Scientist: The target is a PUA domain protein from Halobacteria, possibly just one domain of it, and the design is a 63-residue minibinder.

Target: MQVKSRHHLRTDEIDTLTAEIEHTTGVALDADAYELVELDGVSYNVVLADDNLDIVRFDDEPFLTVQGANRYNPTRSVVTVDAGAISFVSNGADVMRPGIVDAETAIDAGDFVLIVEETHNKVLAIGRALVDGDELIGDSGKVVESIHHVGDDLYSFSV

Starting design: RKENYFFWINKRKMTKEEIIKKLEKDLEEAEEKIIKALKEGKDVKLVIYSDEDEVWLILRIFD

Here is the predicted structure of the unmutated complex.
């Protein structure tokens, strides 16, 4: 993927962005400057927060990157996975119900979620819930689709 | 008490021959664990999930 364009966000755009991130993750973003970077070859854009790759936009819907999530330690939208699944989630695997050890019941189907490992509470991936939060734990079925993970092209991106 | 064993095949990065060989290996390993667990008087559940992109085997063993 290659940089197509980049520009700094205006104050009104920053206010909208930070409000949405706080609403979904509980994180109060605290950077001084935010820069939108549009990319060729992928379906997403990124927003650099004081040069940190902390924010991604999928179809204009913003969320934290894995790096941003590990920097800010969000308290909302968390799905915690079994230690046995760490290597697979870190390689982009989707999450099955038996792999989930804890999940917030307030999650709605279609929400972005943070996929966190149970041992050290590190964020391994960003996913999309396929069911409501109270249906995430169980014996079978795919319930979180992996969207972005440690070591993928987005994670490795630098300008 | 339970023990979970996860086996994952990422079809997007593999040829059909590689997928089949890995699945054969994963099934053999799961079989060994299942037989051991049953000999120890434990209960087992094996869940298989497959779609166009991936295969999962998830083996759960209960005391």
């Amino acid at each position: 993927m290659q940089v197509k364009s980049r520009h700094h966000l205006r104050t009104d755009e920053i206010d909208t962005l930070t409000a949405e991130i706080e609403h979904t993750t509980g994180v109060a973003l605290d950077a001084d400057a935010y820069e939108l970077v549009e990319l060729d070859g992928v379906s997403y854009n990124v927003v650099l927060a004081d040069d940190n790759l902390d924010i991604v936009r999928f179809d204009d819907e913003p969320f934290l990157t894995v790096q941003g999530a590990n920097r800010y330690n969000p308290t909302r939208s968390v799905v915690t996975v079994d230690a046995g699944a760490i290597s697979f989630v870190s390689n982009g695997a989707d999450v099955m119900r038996p792999g989930i050890v804890d999940a917030e019941t307030a999650i709605d189907a279609g929400d972005f979620v943070l996929i966190v490992e149970e041992t050290h509470n590190k964020v391994l991936a960003i996913g999309r819930a396929l069911v409501d939060g109270d249906e995430l734990i169980g014996d079978s079925g795919k319930v979180v689709e992996s969207i972005h993970h440690v070591g993928d092209d987005l994670y490795s991106f630098s300008v | 008490r339970k023990e979970n064993y996860f086996f994952w095949i990422n079809k997007r990065k593999m040829t059909k021959e590689e997928i089949i060989k890995k699945l054969e290996k994963d099934l053999e390993e799961a079989e060994e664990k299942i037989i051991k667990a049953l000999k120890e008087g434990k209960d087992v559940k094996l869940v298989i999930y497959s779609d166009e992109d991936e295969v999962w085997l998830i083996l759960r063993i209960f005391d």

How does the binder sit?

Colleague: The structures and binding outcomes here are all computed, and none is measured. The binder lays three strands against the target. On the first, Asn4, Phe6 and Trp8 meet the target around Asp82 and Phe88. On the second, Lys45, Val47, Tyr49 and Asp51 face the target's Asp139 to Lys142 loop. On the third, Glu54, Trp56, Ile58 and Arg60 reach the target's Asp94, Met96, Pro98 and Asp139.

Scientist: Binder Lys45 forms a salt bridge with target Asp139. Does the Lys45Gln mutant hold on as well as the starting design?

Colleague: Yes, about as well, by prediction. Gln45 only grazes Asp139, so that bridge seems dispensable, perhaps because binder Arg60 also pairs with this aspartate. Lys45 stays.

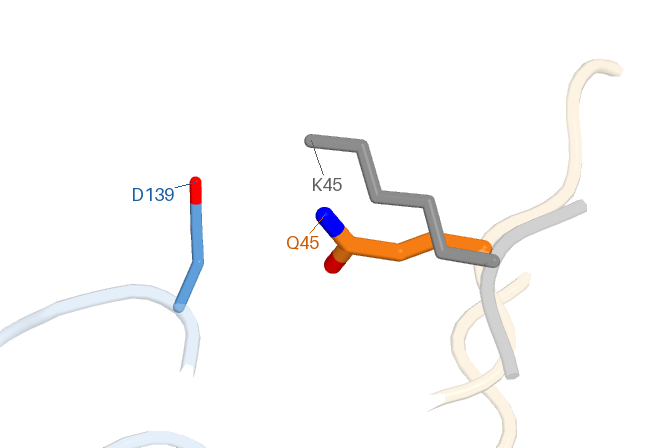
Lys45Gln near target Asp139, with the old side chain gray, the new one orange and target residues blue. These views use one predicted model apiece and draw its polar contacts as dashes; the description keeps to bonds found in a majority of the models.

Scientist: Ala37, in the binder's helix, has no lasting contact with the target. Is Ala37Lys an improvement?

Colleague: Yes, a predicted improvement, and it becomes the parent for the next mutations. Lys37 makes no lasting contact either, so the interface doesn't explain the gain.

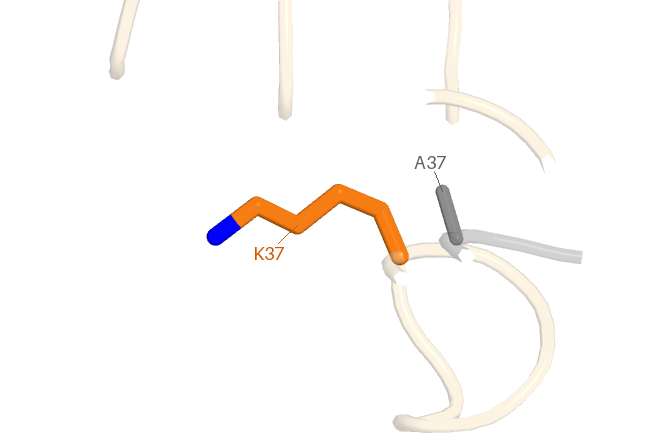
Ala37Lys, with no target residue near enough to draw.

Scientist: Neither Lys2, in a binder loop, nor Asn10, on the first strand, touches the target consistently. Does Lys2Arg/Asn10Asp bind more tightly or more loosely than the parent?

Colleague: More tightly, in the model, so both mutations carry forward. Arg2 forms salt bridges with target Asp82 and Glu118 and rests against Val101, while Asp10 stays out of contact. Arginine's broad charged tip suits neighbouring carboxylates, but with both changed together, neither can take the credit.

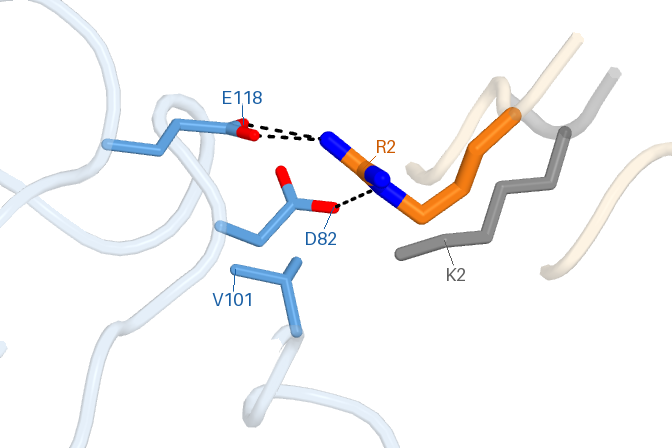
Lys2Arg with target Asp82, Val101 and Glu118.

Scientist: Tyr49, on the second strand, lies against target Met96 and Lys142. Would Tyr49Trp hurt binding?

Colleague: Yes, it's predicted to hurt badly. Trp49 touches the same residues, so the contacts offer no clear reason. The parent keeps tyrosine.

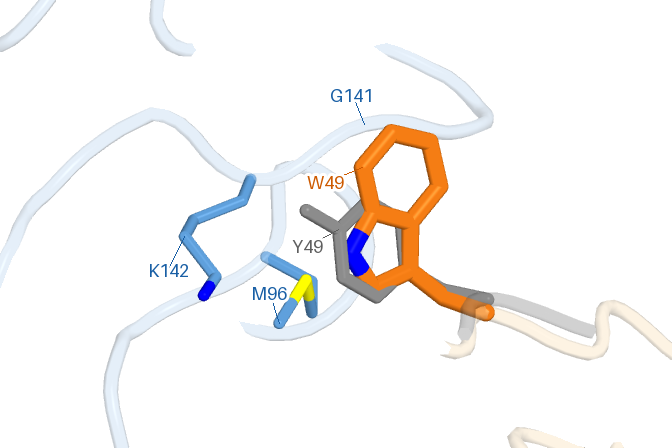
Tyr49Trp with target Met96, Gly141 and Lys142.

Scientist: Glu54, on the third strand, pairs with target Lys142 but also presses against the like-charged Asp94. Where does Glu54Arg land relative to the parent?

Colleague: Far below it in predicted binding, with no reliable placement on the target. Arginine might suit Asp94, but it would trade attraction to Lys142 for repulsion, which probably matters more. Glu54 stays.

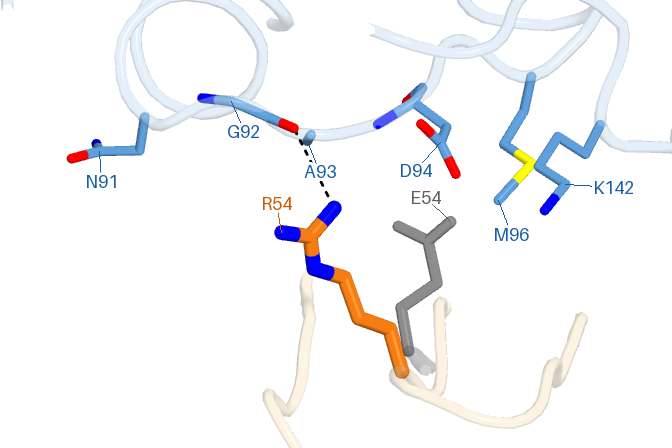
Glu54Arg with target residues including Asp94, Met96 and Lys142.

Scientist: Phe6, on the first strand, nestles against target Asp82, Gly84, Phe88 and Gly99. Does Phe6Thr gain or lose affinity?

Colleague: It loses a great deal of predicted affinity, and how it would dock is uncertain. Glycines leave room for a flat ring to lie close to the backbone, and small, polar threonine presumably can't fill that space. Phe6 remains.

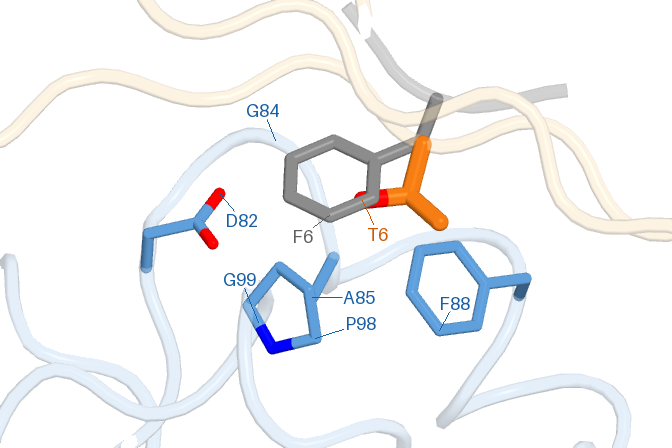
Phe6Thr with target residues including Asp82, Gly84, Phe88 and Gly99.

Scientist: Asp53, in the loop before the third strand, has no stable target contact. Does Asp53Lys hold on as well as the parent?

Colleague: Yes, and it's expected to hold even better, making it the new parent. Lys53 lies against target Asp94, forms a salt bridge with it and hydrogen-bonds to the backbone of Gly92. Binder Glu54 and Trp56 gain hydrogen bonds to Asp94's backbone, although binder Asp51 now sits near its negative charge. A positive residue likely helps this acidic part of the binder settle against an acidic neighbour.

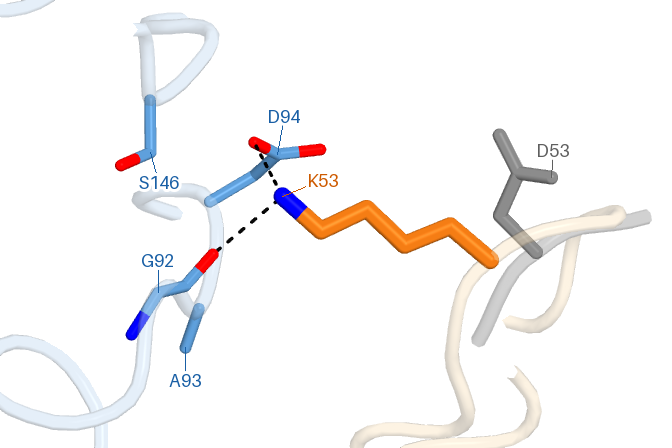
Asp53Lys with target Gly92, Ala93, Asp94 and Ser146.

Scientist: Glu31, in the binder's helix, doesn't engage the target. Is Glu31Lys an improvement?

Colleague: No, it's predicted to be on par, so Glu31 stays. Lys31 doesn't engage it either. Extra positive charge apparently isn't enough by itself.

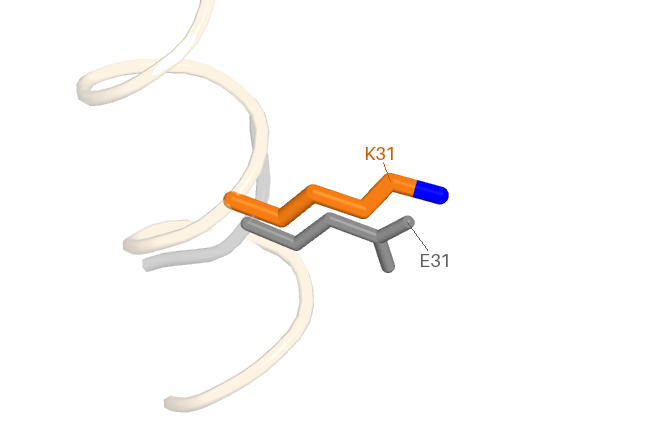
Glu31Lys, with no target residue close enough to show.

Scientist: Lys53 holds target Gly92 and Asp94, and Ile58, on the third strand, touches target Met96 and Pro98. Does Lys53Ile/Ile58Val bind more tightly or more loosely?

Colleague: Much more loosely, the prediction says, and neither mutation is kept. Ile53 merely brushes target Asp94 and Lys142, and binder Glu54 loses its hydrogen bond to Asp94's backbone. The shorter Val58 reaches Pro98 but not Met96. Lost charge pairing and lost packing could both contribute.

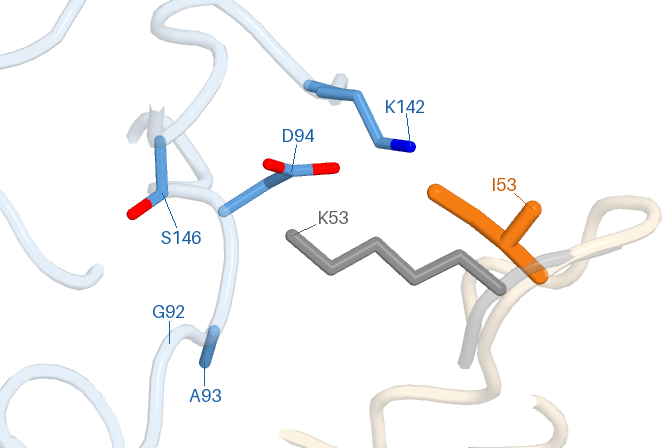
Lys53Ile with target residues including Gly92, Asp94 and Lys142.

Scientist: Would Lys53Gly alone, changing the residue that holds target Gly92 and Asp94, hurt binding?

Colleague: Yes, the modelled loss is large. Gly53 makes no lasting contact, binder Glu54 again loses its backbone hydrogen bond, and binder Arg60 leaves target Pro98. Glycine may also loosen the loop, but aspartate, isoleucine and glycine all lack a positive charge for Asp94, the simplest shared explanation. Lys53 stays.

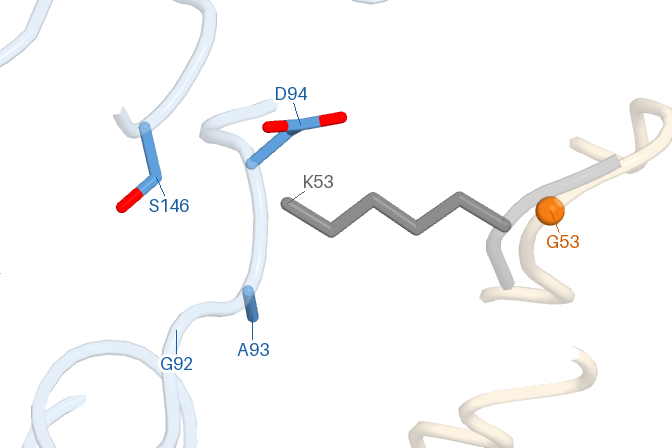
Lys53Gly with target Gly92, Ala93, Asp94 and Ser146.

Scientist: Arg60, on the third strand, rests on target Pro98 and pairs with Asp139. Where does Arg60Tyr land?

Colleague: Below the parent in predicted binding, so it's dropped. Tyr60 touches both residues and hydrogen-bonds to Asp139's backbone, and binder Phe6 picks up Pro98. But the salt bridge is gone, and binder Arg2 loses target Asp82, Val101 and Glu118. The new contacts apparently don't compensate.

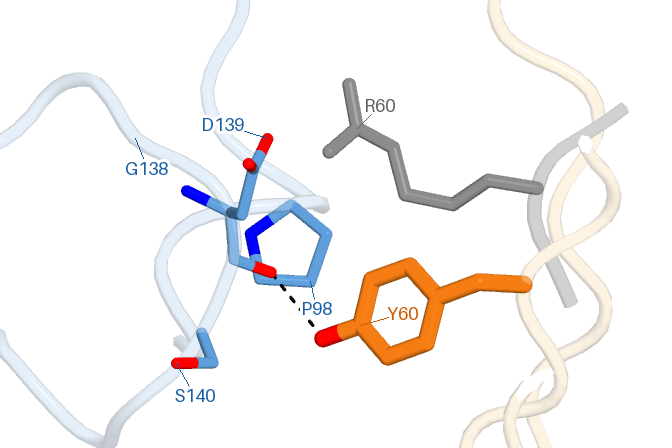
Arg60Tyr with target Pro98, Gly138, Asp139 and Ser140.

Scientist: Asp51, on the second strand, pairs with target Lys142 and lies near Asp94. Does Asp51Arg gain or lose affinity?

Colleague: It loses heavily in predicted affinity. Arg51 finds no stable partner, and binder Glu54 loses its own bridge to Lys142. That lysine seems to want acidic neighbours, so Asp51 remains.

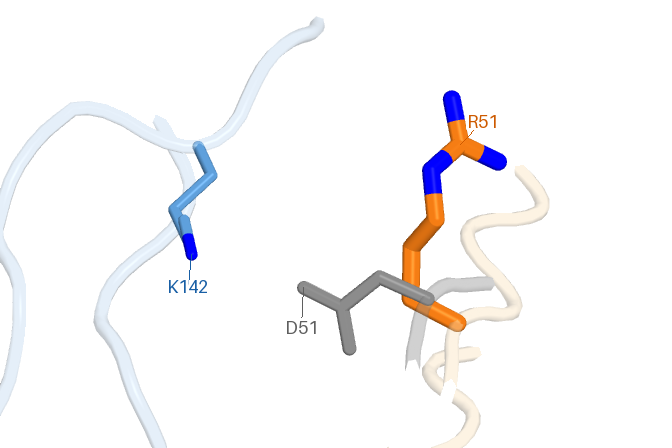
Asp51Arg with target Lys142.

Scientist: Back to Arg60 and its contacts with target Pro98 and Asp139. Does Arg60His hold on as well as the parent?

Colleague: No, it's predicted to hold less well. Histidine, shorter and mostly neutral, keeps neither contact. Like tyrosine, it gives up the salt bridge, which suggests a long, positive side chain suits this spot. Arg60 stays.

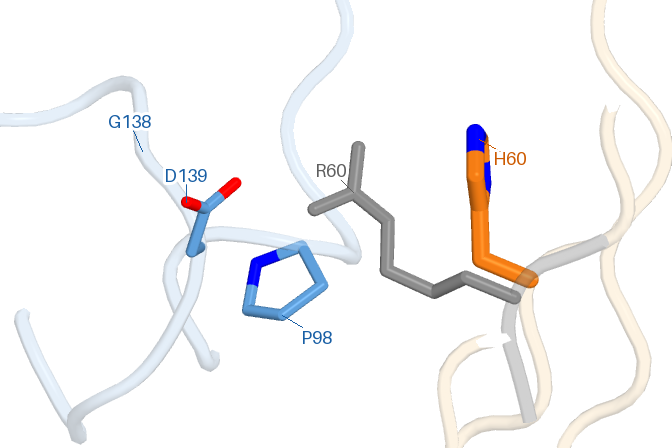
Arg60His with target Pro98, Gly138 and Asp139.

Scientist: With Lys53 present, Glu54 hydrogen-bonds to target Asp94's backbone as well as pairing with Lys142. Is Glu54Arg an improvement on this parent?

Colleague: No, it's a large predicted step backward, again without a trustworthy bound arrangement. Lys53 doesn't rescue it, presumably because arginine would still face Lys142. The glutamate is kept.

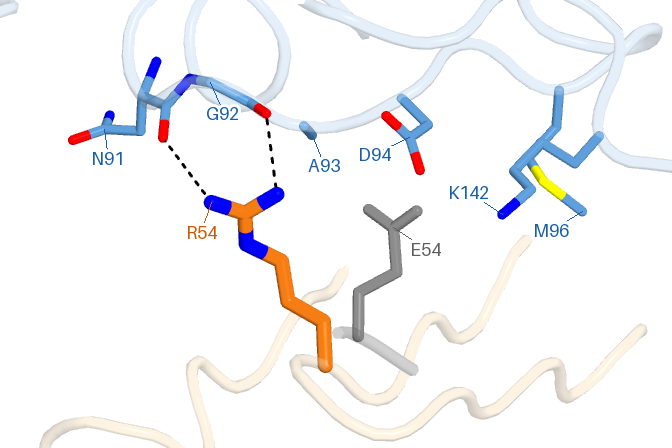
Glu54Arg in the Lys53 parent, with target residues including Asp94, Met96 and Lys142.

Scientist: Trp8, on the first strand, covers target Phe88, Asn91 and Ala93, while Arg60 meets Pro98 and Asp139. Does Trp8Val/Arg60Gln bind more tightly or more loosely?

Colleague: Far more loosely, as modelled, so neither carries forward. Val8 retains only Phe88, and Gln60 hardly reaches Pro98 and has no salt bridge. Binder Glu54 picks up target Ala93, but binder Arg2 loses its contacts. Removing the broad ring plausibly adds to the cost of losing Arg60, though the two effects can't be separated.

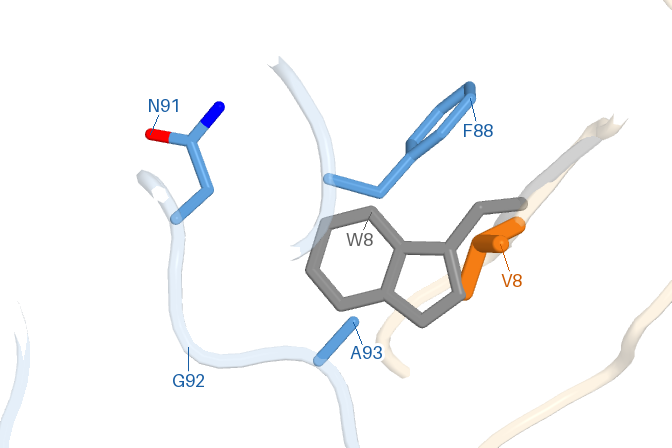
Trp8Val with target Phe88, Asn91, Gly92 and Ala93.

Scientist: Would Glu54Lys hurt, at that position touching target Asp94 and paired with Lys142?

Colleague: Yes, it's predicted to hurt severely, and the mutant has no dependable docked position. Lysine behaves like arginine here, which points to the charge reversal beside Lys142. Glu54 stays.

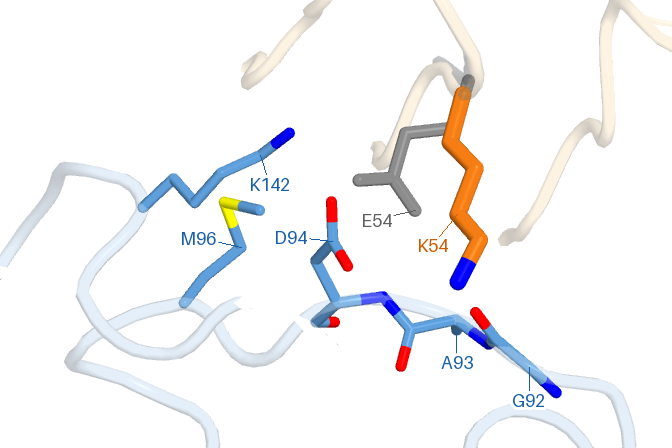
Glu54Lys laid onto the parent's pose, with target residues including Asp94, Met96 and Lys142.

Scientist: Tyr49 still lies against target Met96 and Lys142. Where does Tyr49Trp land now that the parent has Lys53?

Colleague: On par in predicted binding, so tyrosine stays. Trp49 keeps those contacts and adds target Gly141, while binder Asp51 is no longer close to target Asp94. The same mutation had a large predicted cost before Lys53, so its effect seems to depend on the surroundings, though the contacts don't establish why.

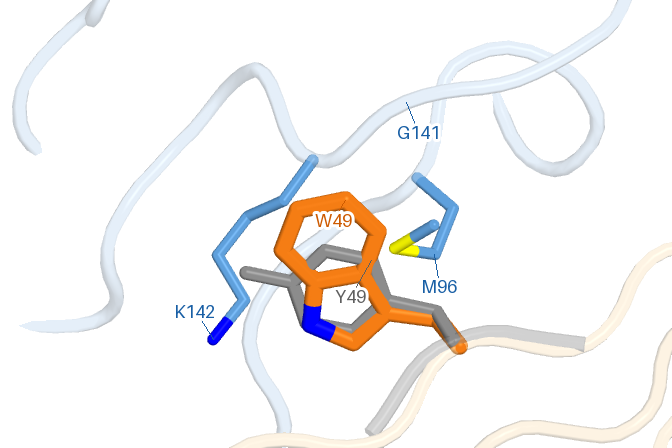
Tyr49Trp in the Lys53 parent, with target Met96, Gly141 and Lys142.

Scientist: Which design is best overall?

Colleague: The one carrying Lys2Arg/Asn10Asp/Ala37Lys/Asp53Lys. It's predicted to bind far better than the start, with a confidently modelled interface.

Final design: RRENYFFWIDKRKMTKEEIIKKLEKDLEEAEEKIIKKLKEGKDVKLVIYSDEKEVWLILRIFD

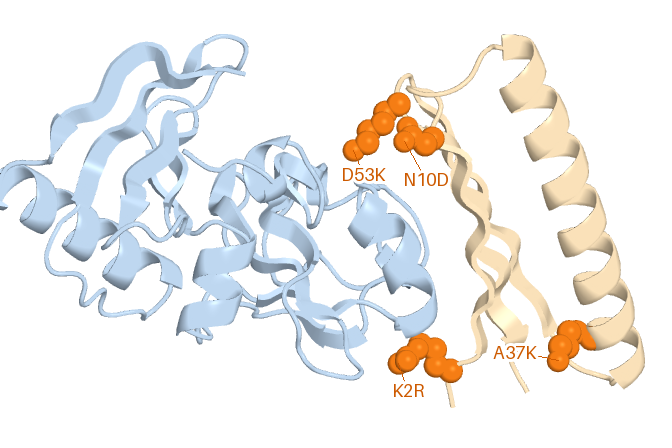
The final complex, with the target pale blue, the binder pale orange and side chains that differ from the start as orange spheres.

Scientist: So what does this target want from a binder?

Colleague: The predictions favor a nonpolar centre edged with matched charges. Binder Phe6 supplies a ring beside the target's Phe88 and glycines. Trp8, Tyr49, Trp56 and Ile58 cover the patch around target Phe88, Ala93 and Met96, although Trp56 is never varied, and Trp8 and Ile58 change only alongside other mutations.

Around that centre, they favor acids at binder positions 51 and 54 for target Lys142, lysine at 53 for Asp94, and arginine at 60 for Asp139. Binder Arg2 complements target Asp82 and Glu118, though its benefit isn't isolated. Lys45's charge looks optional, and the gain from Lys37 is unexplained.

They argue against shrinking Phe6, removing the positive charge at 53 or 60, or putting one at 51 or 54. Tryptophan at 49 is neutral at best. Above all, a charge needs judging against all its neighbours: binder Asp51 and Glu54 sit near the target's acidic Asp94, yet with Lys142 beside them, the predictions strongly prefer acids to bases at both positions.